# Designing a minibinder for a DUF4276 family protein

The target is a DUF4276 family protein from Pseudomonadota, or possibly one domain of it.

Target sequence: MVRLVCQELESWYIADLNALALAFPECKIDTPALRKRFAQPDSWKKPSAELERLIPAFQKRSGARLMADRLREEDSRSPSFRAFVNGVRRLAHELGYQAPA

Starting binder: MTEEEIAKKAIKLIARNEPLYGAEVSDEDDEDDEEGWIAFAKDVKSLPDEVIDGLKDLVKEYMSGENESRFVTAVDKIRQ

Predicted structure:
């Protein structure tokens, strides 16, 4: 059984270190060490706590606003994020919206 | 709109507004965040109603328990 993001969307944030680095440019977030640590982002029980430890300026509300426009499927290491994005594409397709060229 | 434009707006809607509907968010914080609720309402209005209705079902599939319930409640509150 595949466990999807159930309680904390911050799994999607630790999955996209490029987006985090853009959102918090004064922090060195996108490093090989952190990419290893967050190789399985959906498996973290409290990714919000880890984010707050790594990024002192991170807060749920301001962090969500900073990250929402920066999350990208091609940069994400989260299977649940990719599954959700594909789910929305299928929904749009079934409703008759045009596929990308 | 294309499927990709809808996907981008849907991701923004879900991620940006999670602090208002997420399970760890205090109800007191929700009522004090007028700017947040205005932004959430704009996000909901930026997508066709049929897409929003489908998102309620997708959230059930990818979020469970209280998060799914709170998302549905928040959207219904905006769309009253």

All structures and effects on binding described here come from computer models, and none has been tested by experiment.

## The target's tail and hydrophobic face

We began with histidine in place of the binder's Glu3 and arginine in place of Lys8. Glu3 lay along the target's Ala92, His93 and Tyr97 to Ala99, while Lys8 had no lasting partner. Predicted affinity increased, and this design became the parent, the best so far and the basis for further swaps. His3 reached the target's Pro100 and hydrogen-bonded to the backbone of His93 and Tyr97. Arg8 found no steady contact, so the closer fit to the tail was the likelier cause, though unproven.

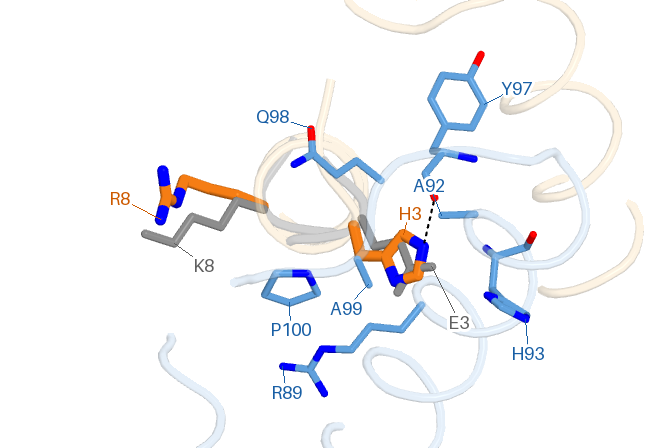
Histidine at binder position 3 and arginine at 8, with the target's Ala92, His93 and Tyr97 to Pro100; old side chains are gray, new ones orange and target residues blue. In every panel, a dashed line is a polar contact in that particular model; a bond that most other predictions lack is treated as absent in the text.

The next step put aspartate in place of the binder's Gly36, which touched nothing steadily, and tyrosine in place of Glu50, which rested on the target's Leu95 and hydrogen-bonded to Tyr97. The pair was expected to hurt, so the parent stayed. Asp36 formed salt bridges with the target's Arg61 and Arg65, but Tyr50 lacked the hydrogen bond and His3 lost part of its hold on the tail. Those losses may have outweighed the new charge pairs.

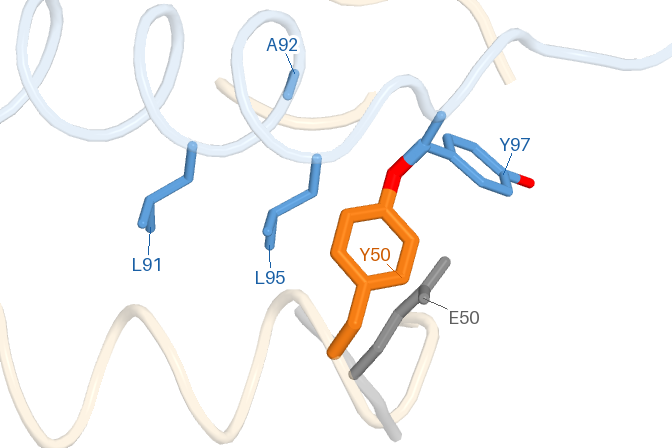
Tyrosine in place of binder Glu50, near the target's Leu95 and Tyr97.

Then came arginine in place of that same Glu50, with phenylalanine in place of Leu58, which sat against the target's Phe84, Gly87 and Val88. Predicted affinity hardly moved, and we kept the parent. Arg50 hydrogen-bonded to the target's Leu95 backbone instead, and Phe58 still covered Phe84 and Gly87. Each apparently offered a fair substitute.

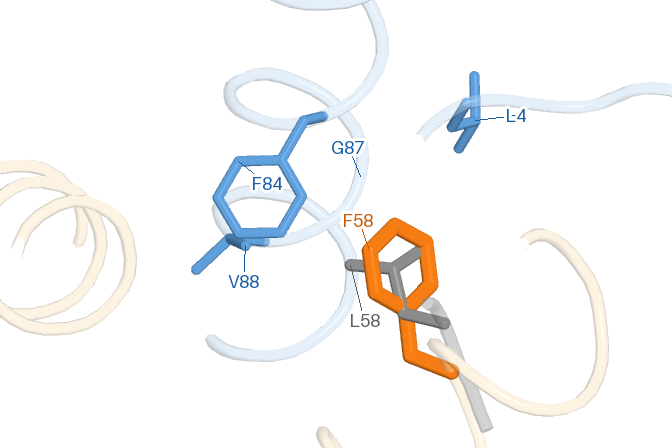
Phenylalanine in place of binder Leu58, with the target's Phe84, Gly87 and Val88.

We next tried aspartate in place of the binder's Ile11, isoleucine in place of Asp29 and histidine in place of Leu58. Ile11 nestled against the target's Leu71, Phe81 and Val85, Asp29 made a backbone hydrogen bond to Arg61, and Leu58 lay on Phe84. Predicted affinity fell sharply, and the swaps were dropped. No reliable complex emerged, plausibly because burying charged or polar groups on an oily surface strips away their water without compensation.

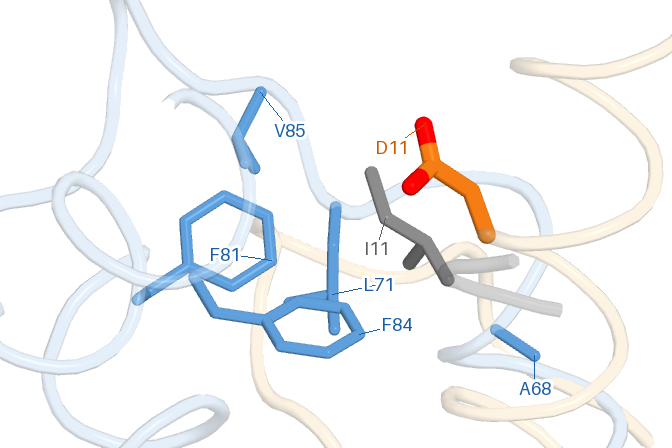
Aspartate in place of binder Ile11, laid onto the parent's pose beside the target's Leu71, Phe81 and Val85.

## The rim and the neighborhood of Phe84

Glutamine in place of the binder's Leu20 came with glutamate in place of Lys60. Leu20 only grazed the target's Arg61, and Lys60 had a backbone hydrogen bond to Arg3. These swaps were expected to hurt badly and were discarded. Neither new residue held a contact, and farther away the binder lost packing against the target's Tyr97 and Phe84. That suggested a shifted pose, though the local contacts did not explain so large an effect.

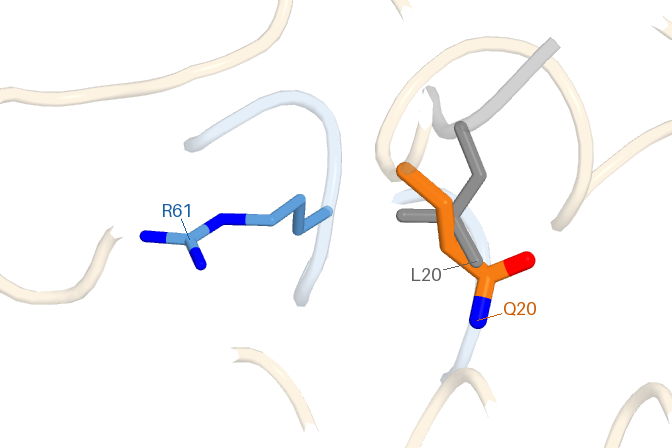
Glutamine in place of binder Leu20, near the target's Arg61.

Another step placed aspartate in place of the binder's Ala10, which faced the target's Phe84 and Val88, and alanine in place of Glu50, the partner of Leu95 and Tyr97. Predicted affinity dropped steeply, leaving the parent in place. The model gave no trustworthy pose. A carboxylate against hydrophobic side chains was the obvious suspect, although Ala50 also removed a hydrogen-bonding group.

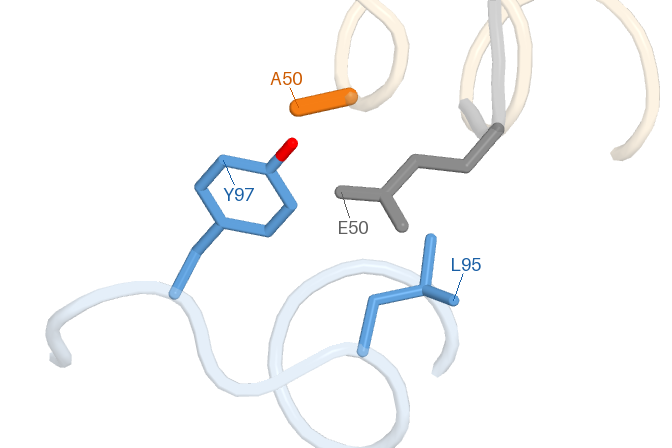
Alanine in place of binder Glu50, laid onto the parent's pose with the target's Leu95 and Tyr97.

Next were glutamine in place of the binder's Glu24, asparagine in place of Asp29 and histidine in place of Gly54. Glu24 paired with the target's Lys46 but also lay near Glu8, Asp29 had its backbone bond to Arg61, and Gly54 brushed Leu91. Predicted affinity decreased, and we set the variant aside. Asn29 kept its bond and His54 met Leu91, but the Lys46 salt bridge vanished and binder Glu50 left Tyr97, either of which could have mattered.

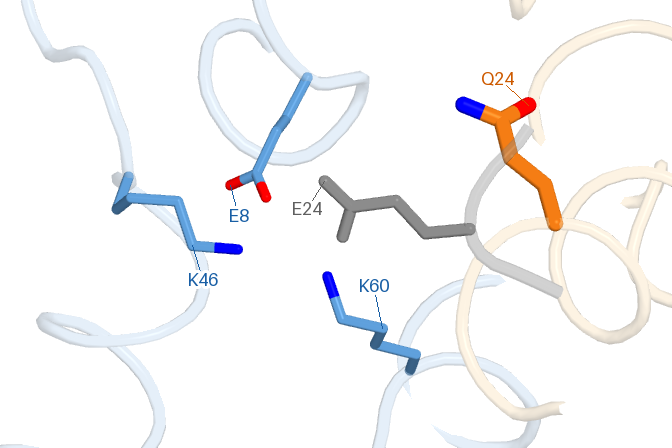
Glutamine in place of binder Glu24, with the target's Glu8, Lys46 and Lys60.

We then tested arginine in place of the binder's Asp33, salt-bridged to the target's Arg61, and leucine in place of Met63, which skimmed Arg3 and Val5. The expected effect was negligible, so the parent remained. Arg33 now faced a like charge, while Leu63 settled against the target's Leu9. Perhaps the effects cancelled, or the original salt bridge was worth little.

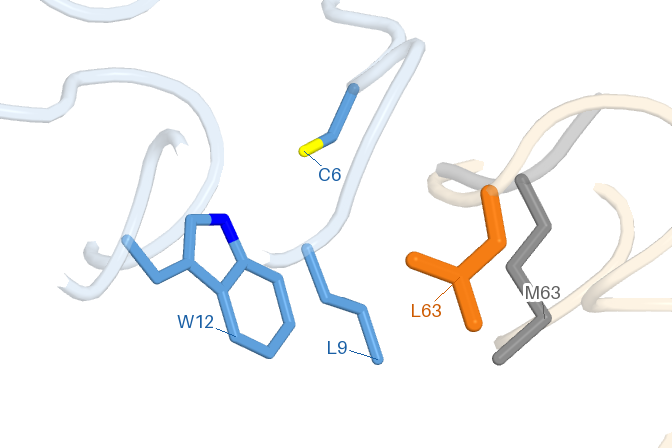
Leucine in place of binder Met63, near the target's Cys6, Leu9 and Trp12.

## The binder's periphery and the target's N-terminal region

Glutamate in place of the binder's Ile38 was paired with methionine in place of Asn67. Neither original residue had a steady contact with the target. Predicted affinity rose, making this the new parent. The replacements had no steady contacts either, and some interactions elsewhere disappeared, so the interface did not explain the gain.

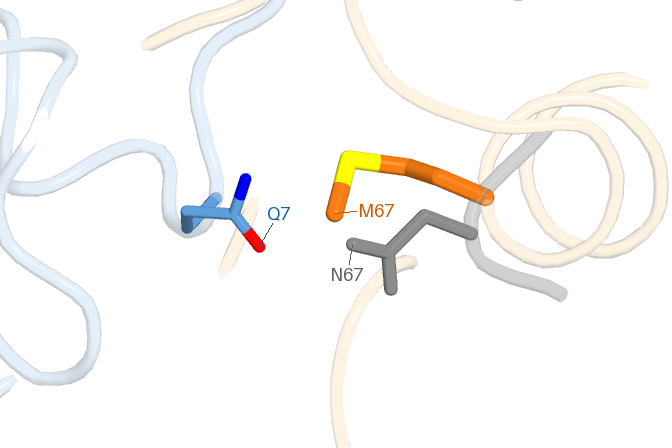
Methionine in place of binder Asn67, near the target's Gln7.

From there we tried aspartate in place of the binder's Glu18 and glutamine in place of Asp29. Glu18 touched the target's Leu9 and paired with Lys60, close to Glu10; Asp29 now only brushed Arg61. The combination was expected to hurt and was not kept. Asp18 retained the same partners, and Gln29 had none. Losing a negative charge near Arg61 might have contributed, but the contacts gave no clear answer.

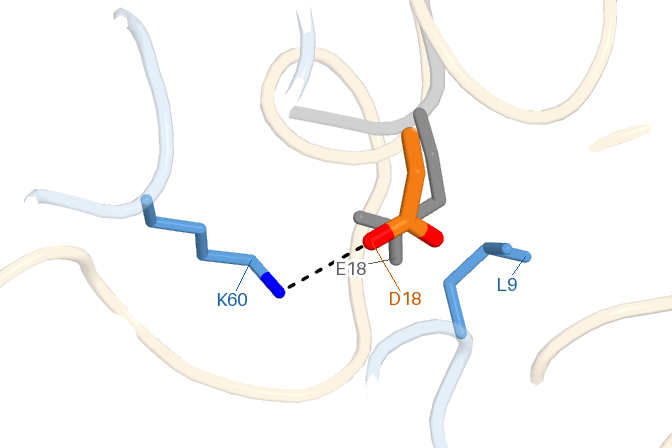
Aspartate in place of binder Glu18, with the target's Leu9 and Lys60.

The following step used alanine in place of the binder's Pro19 and asparagine in place of Tyr62. Pro19 rested on the target's Lys60, Arg61 and Ala64. Tyr62 touched Leu4, Ala83 and Phe84 and shared a backbone hydrogen bond with Cys6. Predicted affinity was essentially unchanged, and the parent stood. Ala19 retained only Arg61, while Asn62 traded Leu4 for a hydrogen bond to the target's Arg3. The aromatic ring therefore seemed dispensable.

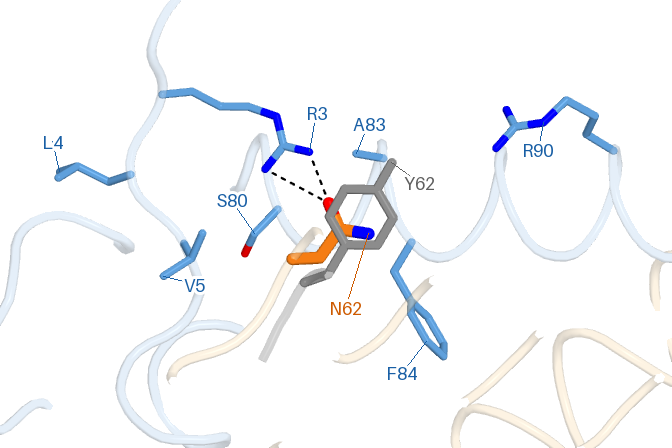
Asparagine in place of binder Tyr62, with the target's Arg3, Leu4, Ala83 and Phe84.

Methionine then went in place of the binder's Ala15, which touched only the target's Ala68, and valine in place of Tyr62, with its contacts described above. Predicted affinity went down, and both swaps were abandoned. Met15 spread across the target's Trp12, Tyr13, Met67, Ala68 and Leu71, but neighboring binder residues lost contacts, including Glu18's salt bridge, suggesting crowding. Val62 also gave up Leu4 without gaining asparagine's hydrogen bond.

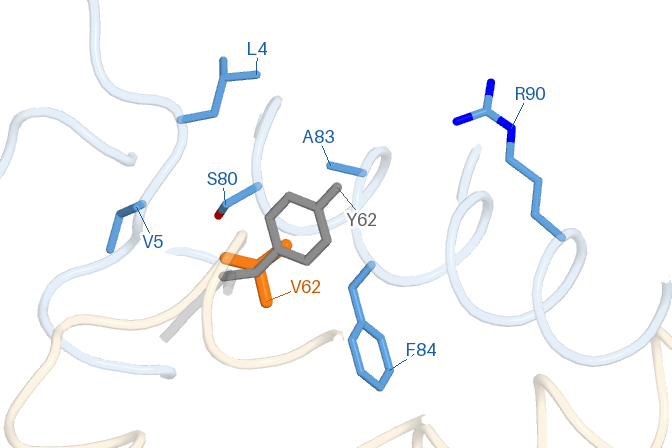
Valine in place of binder Tyr62, beside the target's Leu4, Ala83 and Phe84.

## The binder's first and fourth helices

We moved on to leucine in place of the binder's Glu4, which touched the target's Pro100 and formed a salt bridge with Arg89, and tyrosine in place of Asp29, at the edge of Arg61. This was expected to hurt, and the parent was retained. Leu4 scarcely reached Pro100, and Tyr29 gained nothing. Removing acids from beside two target arginines probably cost electrostatic attraction.

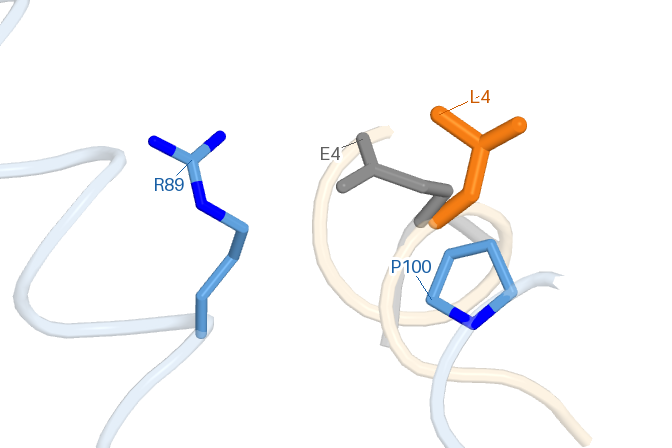
Leucine in place of binder Glu4, near the target's Arg89 and Pro100.

Methionine in place of Glu4 followed, along with leucine in place of the binder's Ala23, which grazed the target's Lys60, and tryptophan in place of Leu58, on Phe84, Gly87 and Val88. A large decrease in predicted affinity ruled the variant out. Met4 touched Arg89 without a salt bridge, and Leu23 had no partner. Trp58 lay against the target's Trp12 and Phe84 instead, while binder Glu18 lost Leu9 and Lys60. The bulky ring may have displaced the helices.

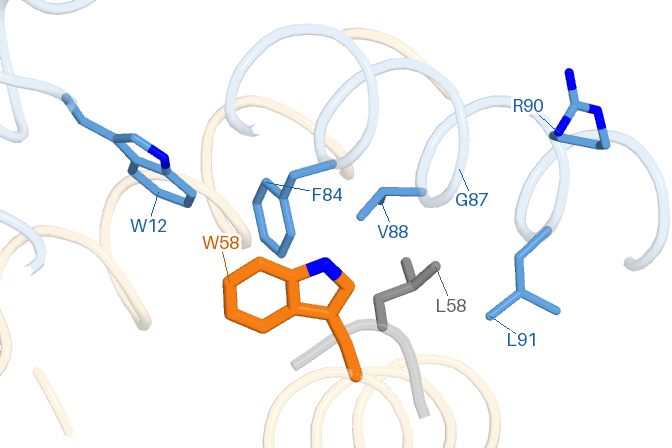
Tryptophan in place of binder Leu58, with the target's Trp12, Phe84, Gly87 and Val88.

Next we put phenylalanine in place of the binder's Thr2, aspartate in place of Pro48 and tyrosine in place of Val51. Thr2 brushed the target's Gln98, and the other two rested against Tyr97. The set was expected to hurt severely and went no further. Phe2 reached the target's Tyr97 and Ala99, and Tyr51 added Leu91 and Leu95, but Asp48 nearly left Tyr97 and binder His3 lost Ala92 and His93. The added bulk seemed to disturb the fit along the tail.

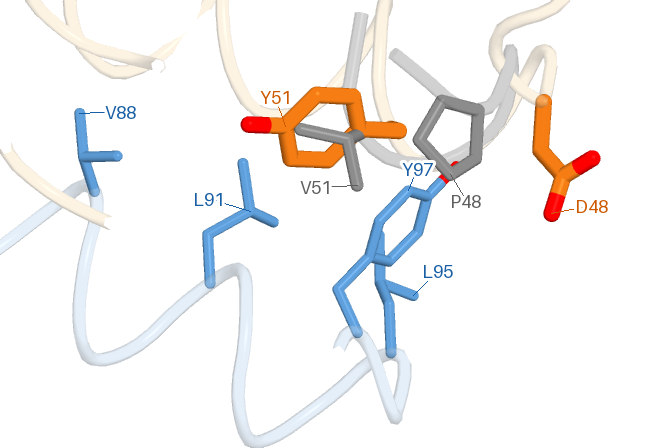
Tyrosine in place of binder Val51 and aspartate in place of Pro48, near the target's Leu91, Leu95 and Tyr97.

We also combined proline in place of the binder's His3, valine in place of Ala15 and asparagine in place of Tyr62. His3 ran along the target's tail, Ala15 touched Ala68, and Tyr62 met Leu4, Cys6, Ala83 and Phe84. Predicted affinity increased, and all three swaps entered the parent. Pro3 kept Ala92, His93, Tyr97 and Gln98 without histidine's hydrogen bonds, and proline often suits the start of a helix. Val15 added the target's Leu9, Trp12, Tyr13 and Leu71, while Asn62 again bonded to Arg3. Compact filling of the hollow at position 15 was a plausible benefit, but no swap was isolated.

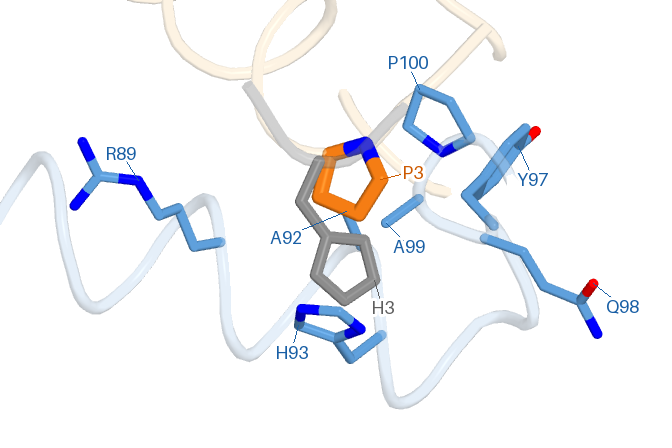
Proline in place of binder His3, with the target's Ala92, His93, Tyr97 and Gln98.

Then came phenylalanine in place of the binder's Pro48, which leaned on the target's Tyr97, and tryptophan in place of Val59, which just reached Phe84. Predicted affinity plunged, and the parent was kept. No dependable pose was found; the large rings may have disrupted the interface or the binder's own fold.

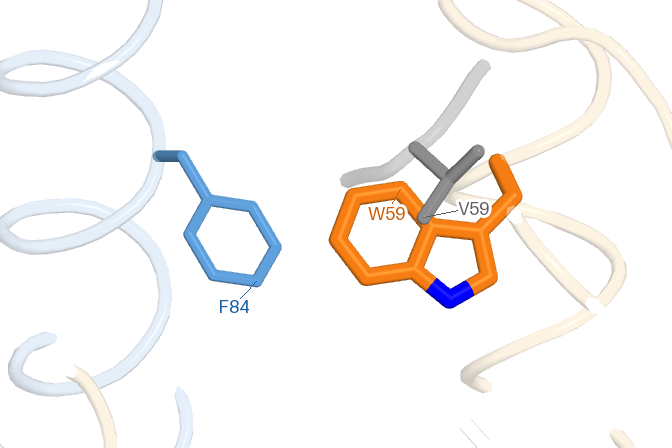
Tryptophan in place of binder Val59, laid onto the parent's pose near the target's Phe84.

## What this target asks of a binder

The best design carried Pro3, Arg8, Val15, Glu38, Asn62 and Met67. Its predicted affinity was far above the starting binder's, with a confidently modeled interface.

Final binder: MTPEEIARKAIKLIVRNEPLYGAEVSDEDDEDDEEGWEAFAKDVKSLPDEVIDGLKDLVKENMSGEMESRFVTAVDKIRQ

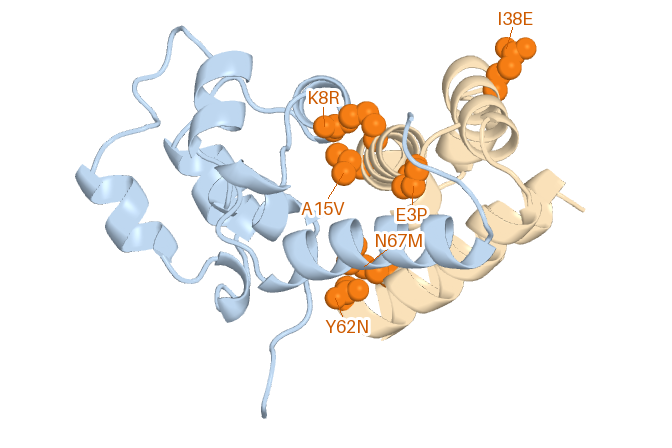
The final complex, with the target pale blue, the binder pale orange and side chains that differ from the start as orange spheres.

Because swaps always came in groups, the lessons for single positions are inferences. The predictions favor a hydrophobic center of modest side chains: binder Ala10, Ile11, Ile14 and Leu58 over the target's Trp12, Phe81, Phe84, Val85 and Val88, with Val15 between Trp12 and Ala68. Phenylalanine appeared tolerable at 58.

At the target's tail, they favor compact residues around Tyr97, such as binder Pro3, Ile6 and Pro48, and a hydrogen-bonding side chain at 50. Around the rim, they favor acids at binder positions 4 and 18, facing the target's Arg89 and Lys60, and accept asparagine at 62, near Arg3 and Cys6.

They argue against charge at binder positions 10 and 11, tryptophan at 58 or 59, and extra aromatic bulk around the target's Tyr97. Added contacts were a poor guide when established ones were lost in exchange.